# Fitting a minibinder to FabZ

How can a small protein cover a surface where greasy side chains sit among charges and exposed backbone, when burying a polar group means replacing its hydrogen bonds to water? That was the problem posed by this site on 3-hydroxyacyl-[acyl-carrier-protein] dehydratase FabZ, an enzyme of bacterial fatty acid synthesis. Every structure and outcome here was computed rather than measured.

Our target was this: MSTVMDIHEVLEHLPHRYPFLLIDRVLEVVPNERIVALKNVTMNEPFFPGHYPHHPVMPGVLVIEAMAQAAAILSFKTMGTLPSDDSVYYFVGIENARFKRPVSPGDQLILKVSIGMNRRGMWKFNGKAEVDGQVAAEAELICTLRDK

Our starting binder, 76 residues long, was this: HKYAGKSADEIMPLIFAWQRELFEAFPNSPLPDGTVDPSKAMDSELLAILQAIDDYADRMADKARRRANGLPPPDQ

The two are predicted to dock like this:
């Protein structure tokens, strides 16, 4: 897949910065439907010195966070808007989180997120994180855009 | 929310502690394919940590915007 949003456009759609920005590129985005995004997992990630110096594994929390950031980008692309000072994209629930394989340095983490339901400004997403075509983690994400 | 106002250095240990619990469950997974399904307590903590990450990101973005506009940083 070719790149449809580079890091500069990602930075316009997410407030996250170091050490919590976990989307390097968007490979596909279909508004109101799905997104495919990419994080390159390197040995130089800020979370590896504390998790585990001799056996580096990307924390599962951060794999789910990467899915959530992809979902946020999909939400803004679907609405045709950007994040603003008047509103905050916000997690309100996580369901059926499953962790199937560790994610390690050298992996390309492919984040596949689709819209499952949208009711009263509440979004439910189906998320999967894959490495080499195999699912490493999956979850259902429940998010809202909230006024500050 | 449980971790409002936390810094990145305060959030990262929460992430590591959550992962230690998950990692210890990995070799004893009850699911046929070796999949690990976190407990309900772990799900609640996972949500709290993700909310802390978003809170931190929003606070840092606001600080950067205020600096760019010549405004003083917010209190906390």
């Amino acid at each position: 897949m070719s790149t449809v949003m580079d890091i500069h456009e990602v930075l316009e759609h997410l407030p996250h910065r170091y050490p919590f920005l976990l989307i390097d590129r968007v490979l596909e985005v279909v508004p109101n439907e799905r997104i495919v995004a990419l994080k390159n997992v390197t040995m130089n990630e800020p979370f590896f010195p504390g998790h585990y110096p001799h056996h580096p594994v990307m924390p599962g929390v951060l794999v789910i966070e990467a899915m959530a950031q992809a979902a946020a980008i999909l939400s803004f692309k679907t609405m045709g808007t950007l994040p603003s000072d008047d509103s905050v994209y916000y997690f309100v629930g996580i369901e059926n989180a499953r962790f199937k394989r560790p994610v390690s340095p050298g992996d390309q983490l492919i984040l596949k997120v689709s819209i499952g339901m949208n009711r009263r400004g509440m979004w439910k997403f189906n998320g999967k994180a894959e490495v080499d075509g195999q699912v490493a983690a999956e979850a259902e994400l429940i998010c809202t855009l909230r006024d500050k | 929310h449980k971790y409002a106002g936390k810094s990145a250095d305060e959030i990262m240990p929460l992430i590591f502690a959550w992962q230690r619990e998950l990692f210890e469950a990995f070799p004893n997974s009850p699911l046929p394919d070796g999949t690990v399904d976190p407990s309900k307590a772990m799900d609640s903590e996972l949500l709290a940590i993700l909310q802390a990450i978003d809170d931190y990101a929003d606070r840092m973005a606001d600080k950067a915007r205020r600096r760019a506009n010549g405004l003083p940083p917010p209190d906390q």

It met FabZ with two helices and the loop between them. At each step, a script made replacements in the incumbent, the best design so far.

## Step 1: I53L/A61E

Due to I53L/A61E, the predicted interaction was undermined, and the incumbent stayed. On helix 2, Leu53 still met the target's Phe20 and Glu65, and Glu61 its Pro15. However, binder Asp54 lost its hydrogen bond to target His16, which may have been the cost.

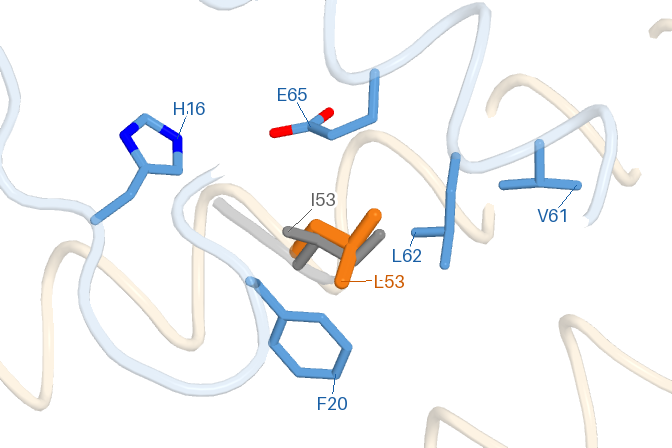
Here is I53L, with the old side chain gray, the new one orange, and target residues including His16, Phe20 and Glu65 blue. Here and below, any dashes link polar atoms that lie close in one sampled model; only those that persist from model to model count as bonds in the text.

## Step 2: I11E/R65D

For I11E/R65D, binding was expected to fall sharply, and we dropped the pair. Binder Ile11 had rested on target Phe20, and binder Arg65 had formed a salt bridge with target Asp85. No reliable complex emerged, so we could only infer that carboxylates suited a greasy patch or an acidic neighbor poorly.

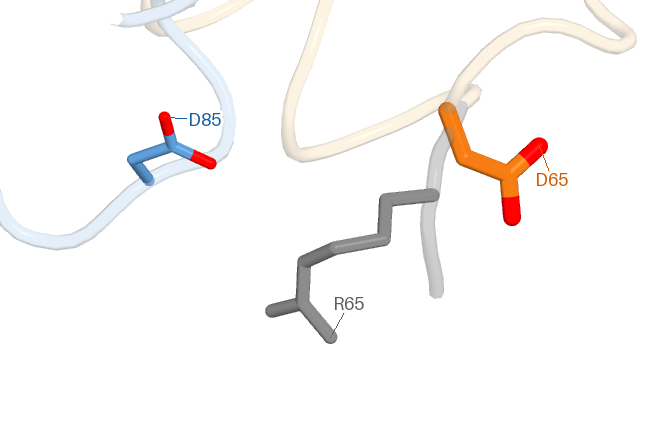
R65D is shown with target Asp85.

## Step 3: D54H/D58Y

When we introduced D54H/D58Y, we saw tighter predicted binding, giving a new incumbent. On helix 2, Asp54 had bonded to target His16 but sat near the like charge of target Glu65. His54 instead hydrogen-bonded to the target's Tyr89 backbone and lay against its Tyr89 and Phe91. Position 58 traded target Val88 for Pro15. Relief of repulsion plausibly helped, though neither replacement was tested alone.

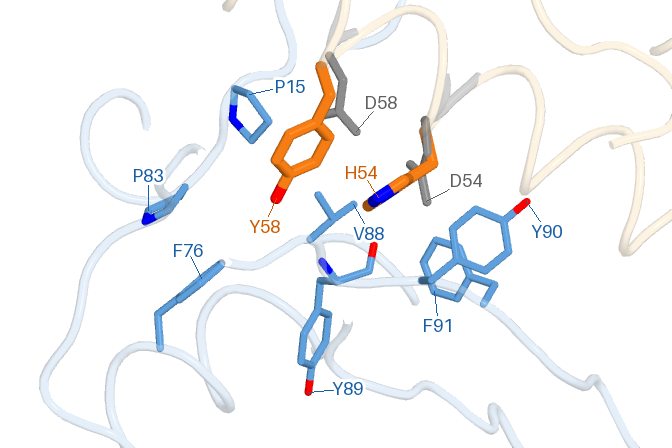
D54H/D58Y appears among target residues including Pro15, Val88, Tyr89 and Phe91.

## Step 4: L22Y/I49Y

Scoring L22Y/I49Y suggested poorer binding to the target, so we moved on. Binder position 22 lost its faint touch on target Phe99, while Tyr49 stayed on target Val61. The backbone hydrogen bond between binder Val36 and target Phe99 vanished, perhaps because the larger rings displaced the loop.

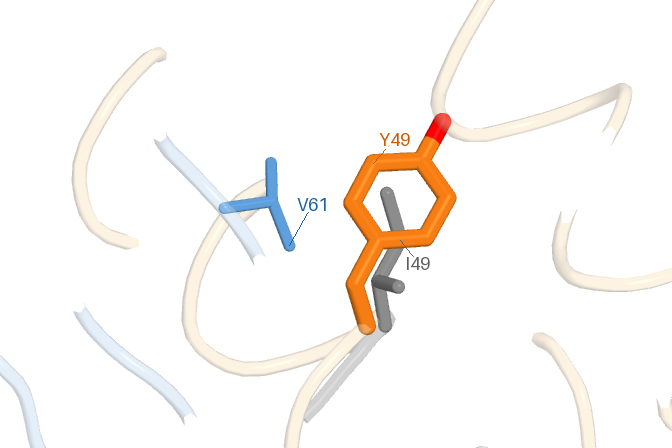
I49Y is shown with target Val61.

## Step 5: I11Y/T35D

Due to I11Y/T35D, the modelled interaction was severely undermined, and both were discarded. Binder Ile11 had touched target Phe20, and Thr35 in the loop had met target Arg98 and Lys100. The variant could not be placed reliably, leaving the cause unclear.

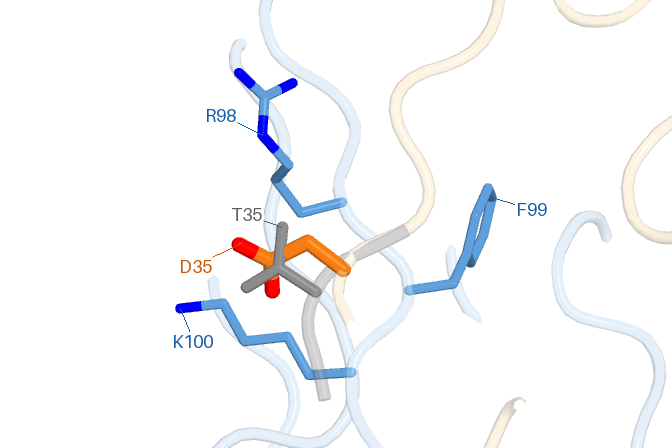
T35D appears with target Arg98, Phe99 and Lys100.

## Step 6: F23D/L71E

For F23D/L71E, binding was expected to rise, and this became the incumbent. On helix 1, Phe23 had only grazed target Tyr52, and Asp23 grazed both that residue and target His51. Binder position 71 made no lasting contact either way. The contacts did not explain the gain.

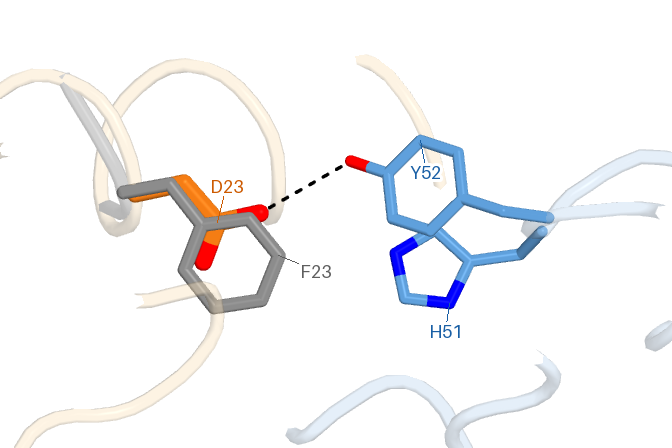
F23D is drawn with target His51 and Tyr52.

## Step 7: I11V/L50Q

With I11V/L50Q introduced, we saw looser predicted binding and kept the incumbent. Binder Val11 still reached target Phe20. On helix 2, Gln50 gained a hydrogen bond to the target's Val61 backbone but lost leucine's contact with target Ile94. That bond may not have repaid the cost of burying an amide.

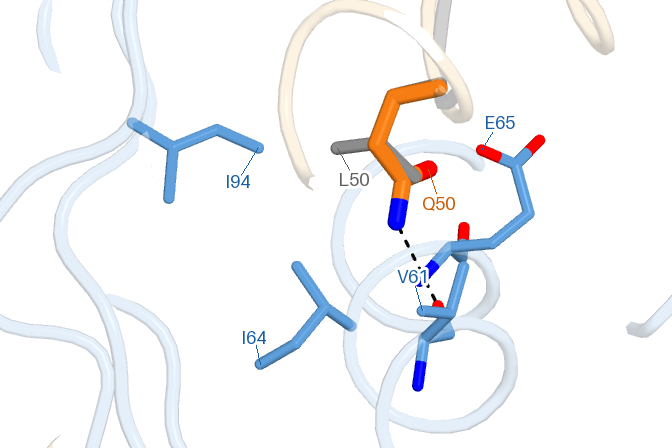
L50Q appears with target Val61, Ile64, Glu65 and Ile94.

## Step 8: F16M/P27E

Scoring F16M/P27E suggested better binding to the target, and both were carried forward. On helix 1, Met16 kept target Phe47, His51 and Pro59 but gave up Gly50, while position 27 stayed off the interface. Binder Met12, Gln19 and Phe26 gained contacts with target Phe47, Pro59 and Phe99, respectively, so perhaps the helix settled more snugly.

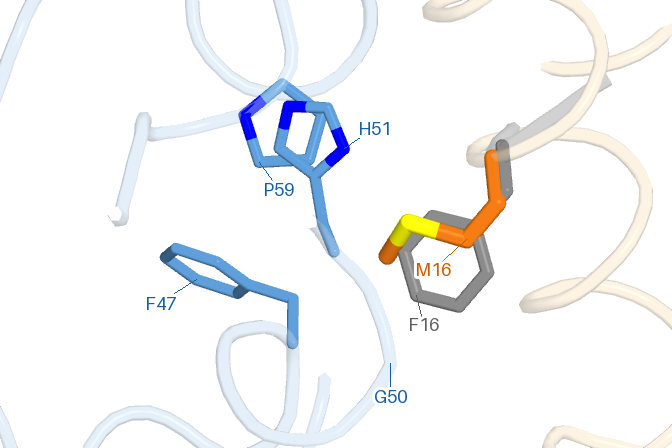
F16M is shown with target Phe47, Gly50, His51 and Pro59.

## Step 9: L50F/I53T

Due to L50F/I53T, the computed interaction was badly weakened, and the incumbent stood. Binder Phe50 added target Ile64 and Ala68 to leucine's contacts, while Thr53 kept target Phe20 but lost Glu65. The ring may have crowded the site, or threonine may have offered too little nonpolar surface.

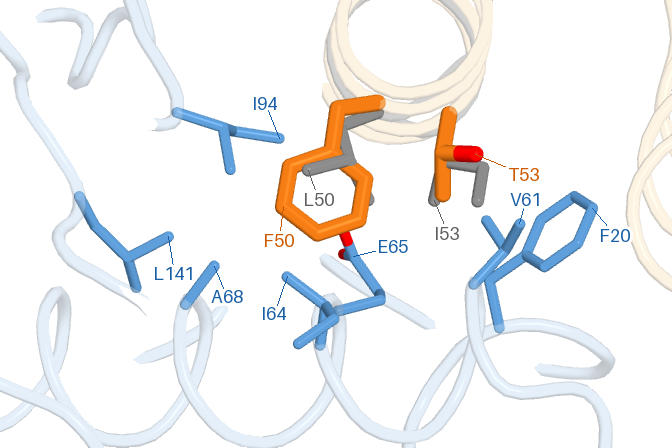
L50F/I53T appears among target residues including Phe20, Ile64, Glu65 and Ala68.

## Step 10: R20E/D37N

For R20E/D37N, binding was expected to hold, so the incumbent remained. Binder position 20 merely brushed target Tyr52 with either charge. In the loop, Asn37 lost aspartate's salt bridge to target Arg98, suggesting that the bridge was worth little.

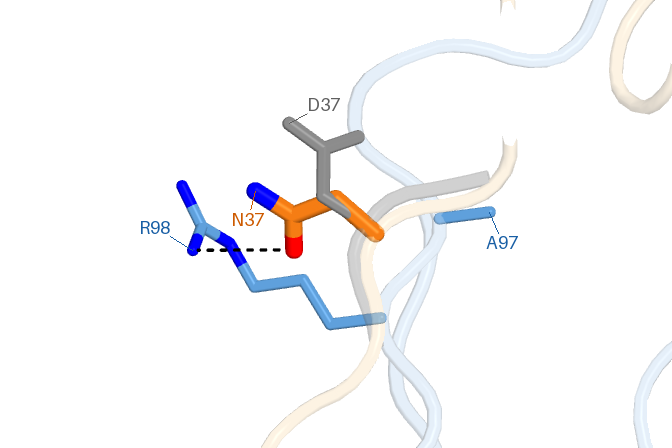
D37N is drawn with target Ala97 and Arg98.

## Step 11: D23H/F26L

When we introduced D23H/F26L, predicted binding loosened, and neither was kept. Binder position 23 lost only a glancing touch on target Tyr52, but Leu26 lost phenylalanine's packing against target Phe99 and Lys100. The missing ring seemed the likelier cause.

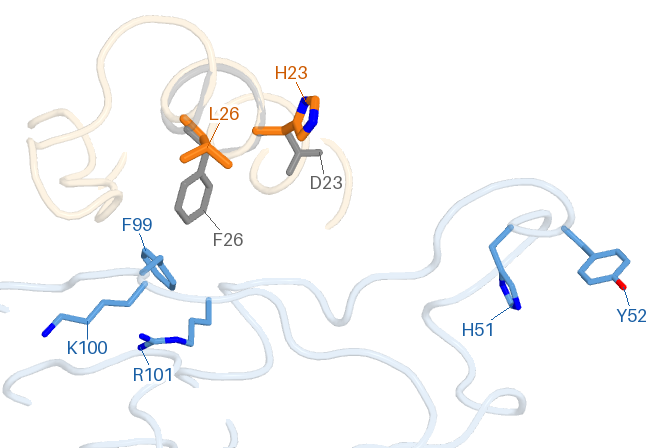
D23H/F26L appears with target residues including Tyr52, Phe99 and Lys100.

## Step 12: L31D/D37T

Scoring L31D/D37T suggested essentially unchanged binding, leaving the incumbent in place. In the binder's loop, position 31 lost a faint contact with target Arg98, and Thr37 replaced the salt bridge to that arginine with a hydrogen bond. A neutral partner apparently sufficed.

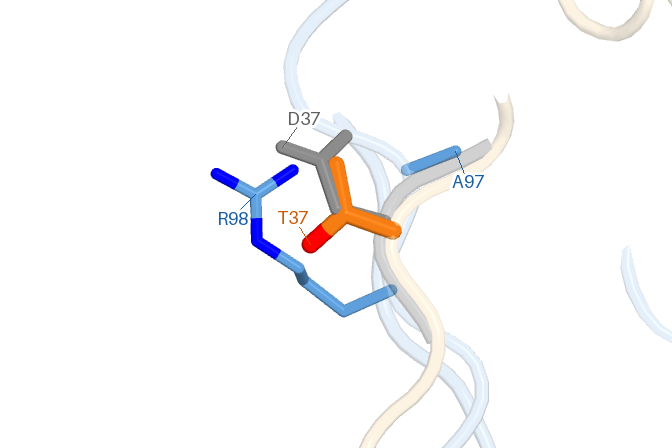
D37T is shown with target Ala97 and Arg98.

## Step 13: R20A/D23R

Under R20A/D23R, the predicted interaction was largely undisturbed, and the incumbent stayed. Both helix 1 positions gave up marginal contacts with target Tyr52, and binder His54 left target Tyr90. Position 23 therefore seemed not to require a negative charge.

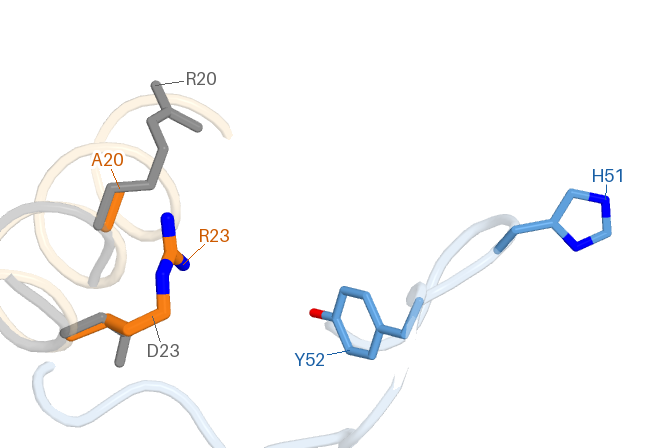
R20A/D23R is drawn with target His51 and Tyr52.

## Step 14: H1T/F26W

For H1T/F26W, binding was expected to hold, and the pair was not adopted. The binder's first residue stayed clear of FabZ. Trp26 kept target Phe99 and Lys100 and added Arg101 and Pro102, so a larger ring seemed to fit without evident benefit.

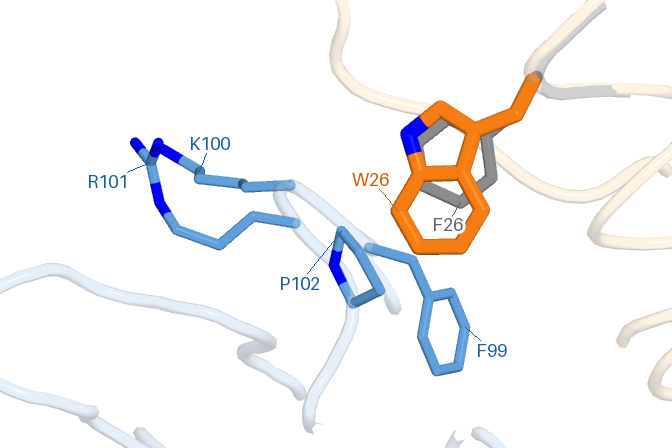
F26W appears with target Phe99, Lys100, Arg101 and Pro102.

## Step 15: T35W/L46Y

On introducing T35W/L46Y, we saw much looser predicted binding and retained the incumbent. Binder Trp35 reached additional target residues, including Val135 and Glu138, while Tyr46 added target Ile64 and Phe99. Binder Asp37 lost its salt bridge, but that loss had been tolerated before. Excess bulk or a buried hydroxyl seemed a better explanation.

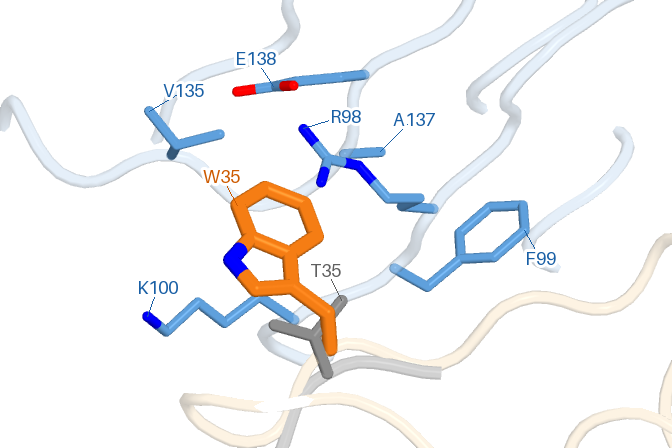
T35W is shown with target residues including Arg98, Lys100, Val135 and Glu138.

## Step 16: M16K/F26L

Scoring M16K/F26L suggested poorer binding, and we set it aside. Binder Lys16 lost target Pro59 and hydrogen-bonded to the target's Pro49 backbone, while Leu26 again lost target Phe99 and Lys100. The echo of step 11 implicated F26L, though a charge beside target Phe47 may also have hurt.

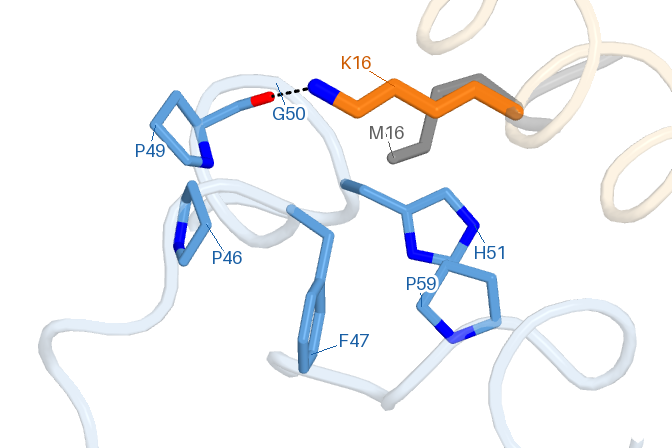
M16K appears with target residues including Phe47, Pro49, His51 and Pro59.

## Step 17: D37T/Y58R

D37T/Y58R left the modelled interaction about as it was, and the incumbent stood. This time binder Thr37 only skimmed target Ala97 and Arg98. Binder Arg58 lost tyrosine's contact with target Pro15, which binder Ala57 picked up. That tyrosine appeared dispensable.

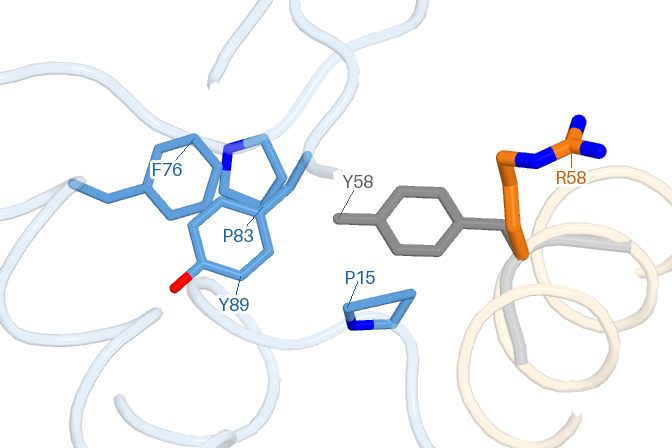
Y58R is drawn with target Pro15, Phe76, Pro83 and Tyr89.

## Step 18: M16S/L47V

For M16S/L47V, binding was expected to hold, so neither was retained. Binder Ser16 gave up methionine's packing, only grazing target Gly50 and His51, and Val47 lost target Val92. New contacts from binder Met12 to target Pro46 and binder Leu50 to target Phe91 may have compensated.

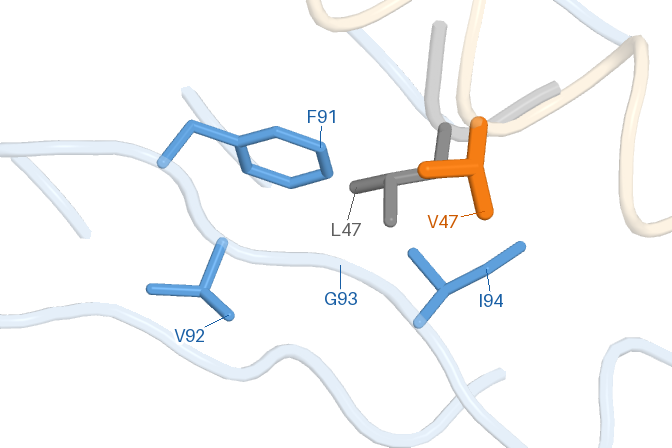
L47V appears with target Phe91, Val92, Gly93 and Ile94.

## What FabZ asked of a binder

The best design came from step 8 and combined F16M/F23D/P27E/D54H/D58Y/L71E. Its complex was modelled confidently, and it was predicted to bind far better than the start.

This was its sequence: HKYAGKSADEIMPLIMAWQRELDEAFENSPLPDGTVDPSKAMDSELLAILQAIHDYAYRMADKARRRANGEPPPDQ

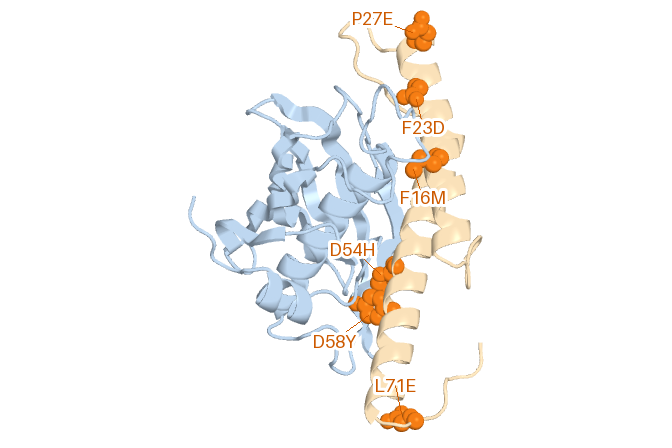
The whole final complex shows the target pale blue, the binder pale orange, and side chains that differ from the start as orange spheres.

The predictions favored a nonpolar face, with binder Ile11, Met12, Ile15 and Ile53 around target Phe20, and binder Trp18, Leu46, Ile49 and Leu50 across the target's Val61 and Ile94 patch. They also favored an aromatic ring at binder position 26, beside target Phe99 and Lys100.

Hydrogen bonds tied binder Gln19, Val36, Gln51 and His54 to the target backbone at Gly60, Phe99, Phe91 and Tyr89, respectively. Binder positions 20, 37 and 58 were permissive, and position 16 accepted even serine.

Since replacements came in pairs, the warnings remained inferences. The predictions leaned against an acid near target Glu65, against replacing binder Ile11, Leu50 or Ile53, and against large rings at binder positions 22, 35, 46 and 49. They favored side chains that fitted the available space over those that simply touched more of the target.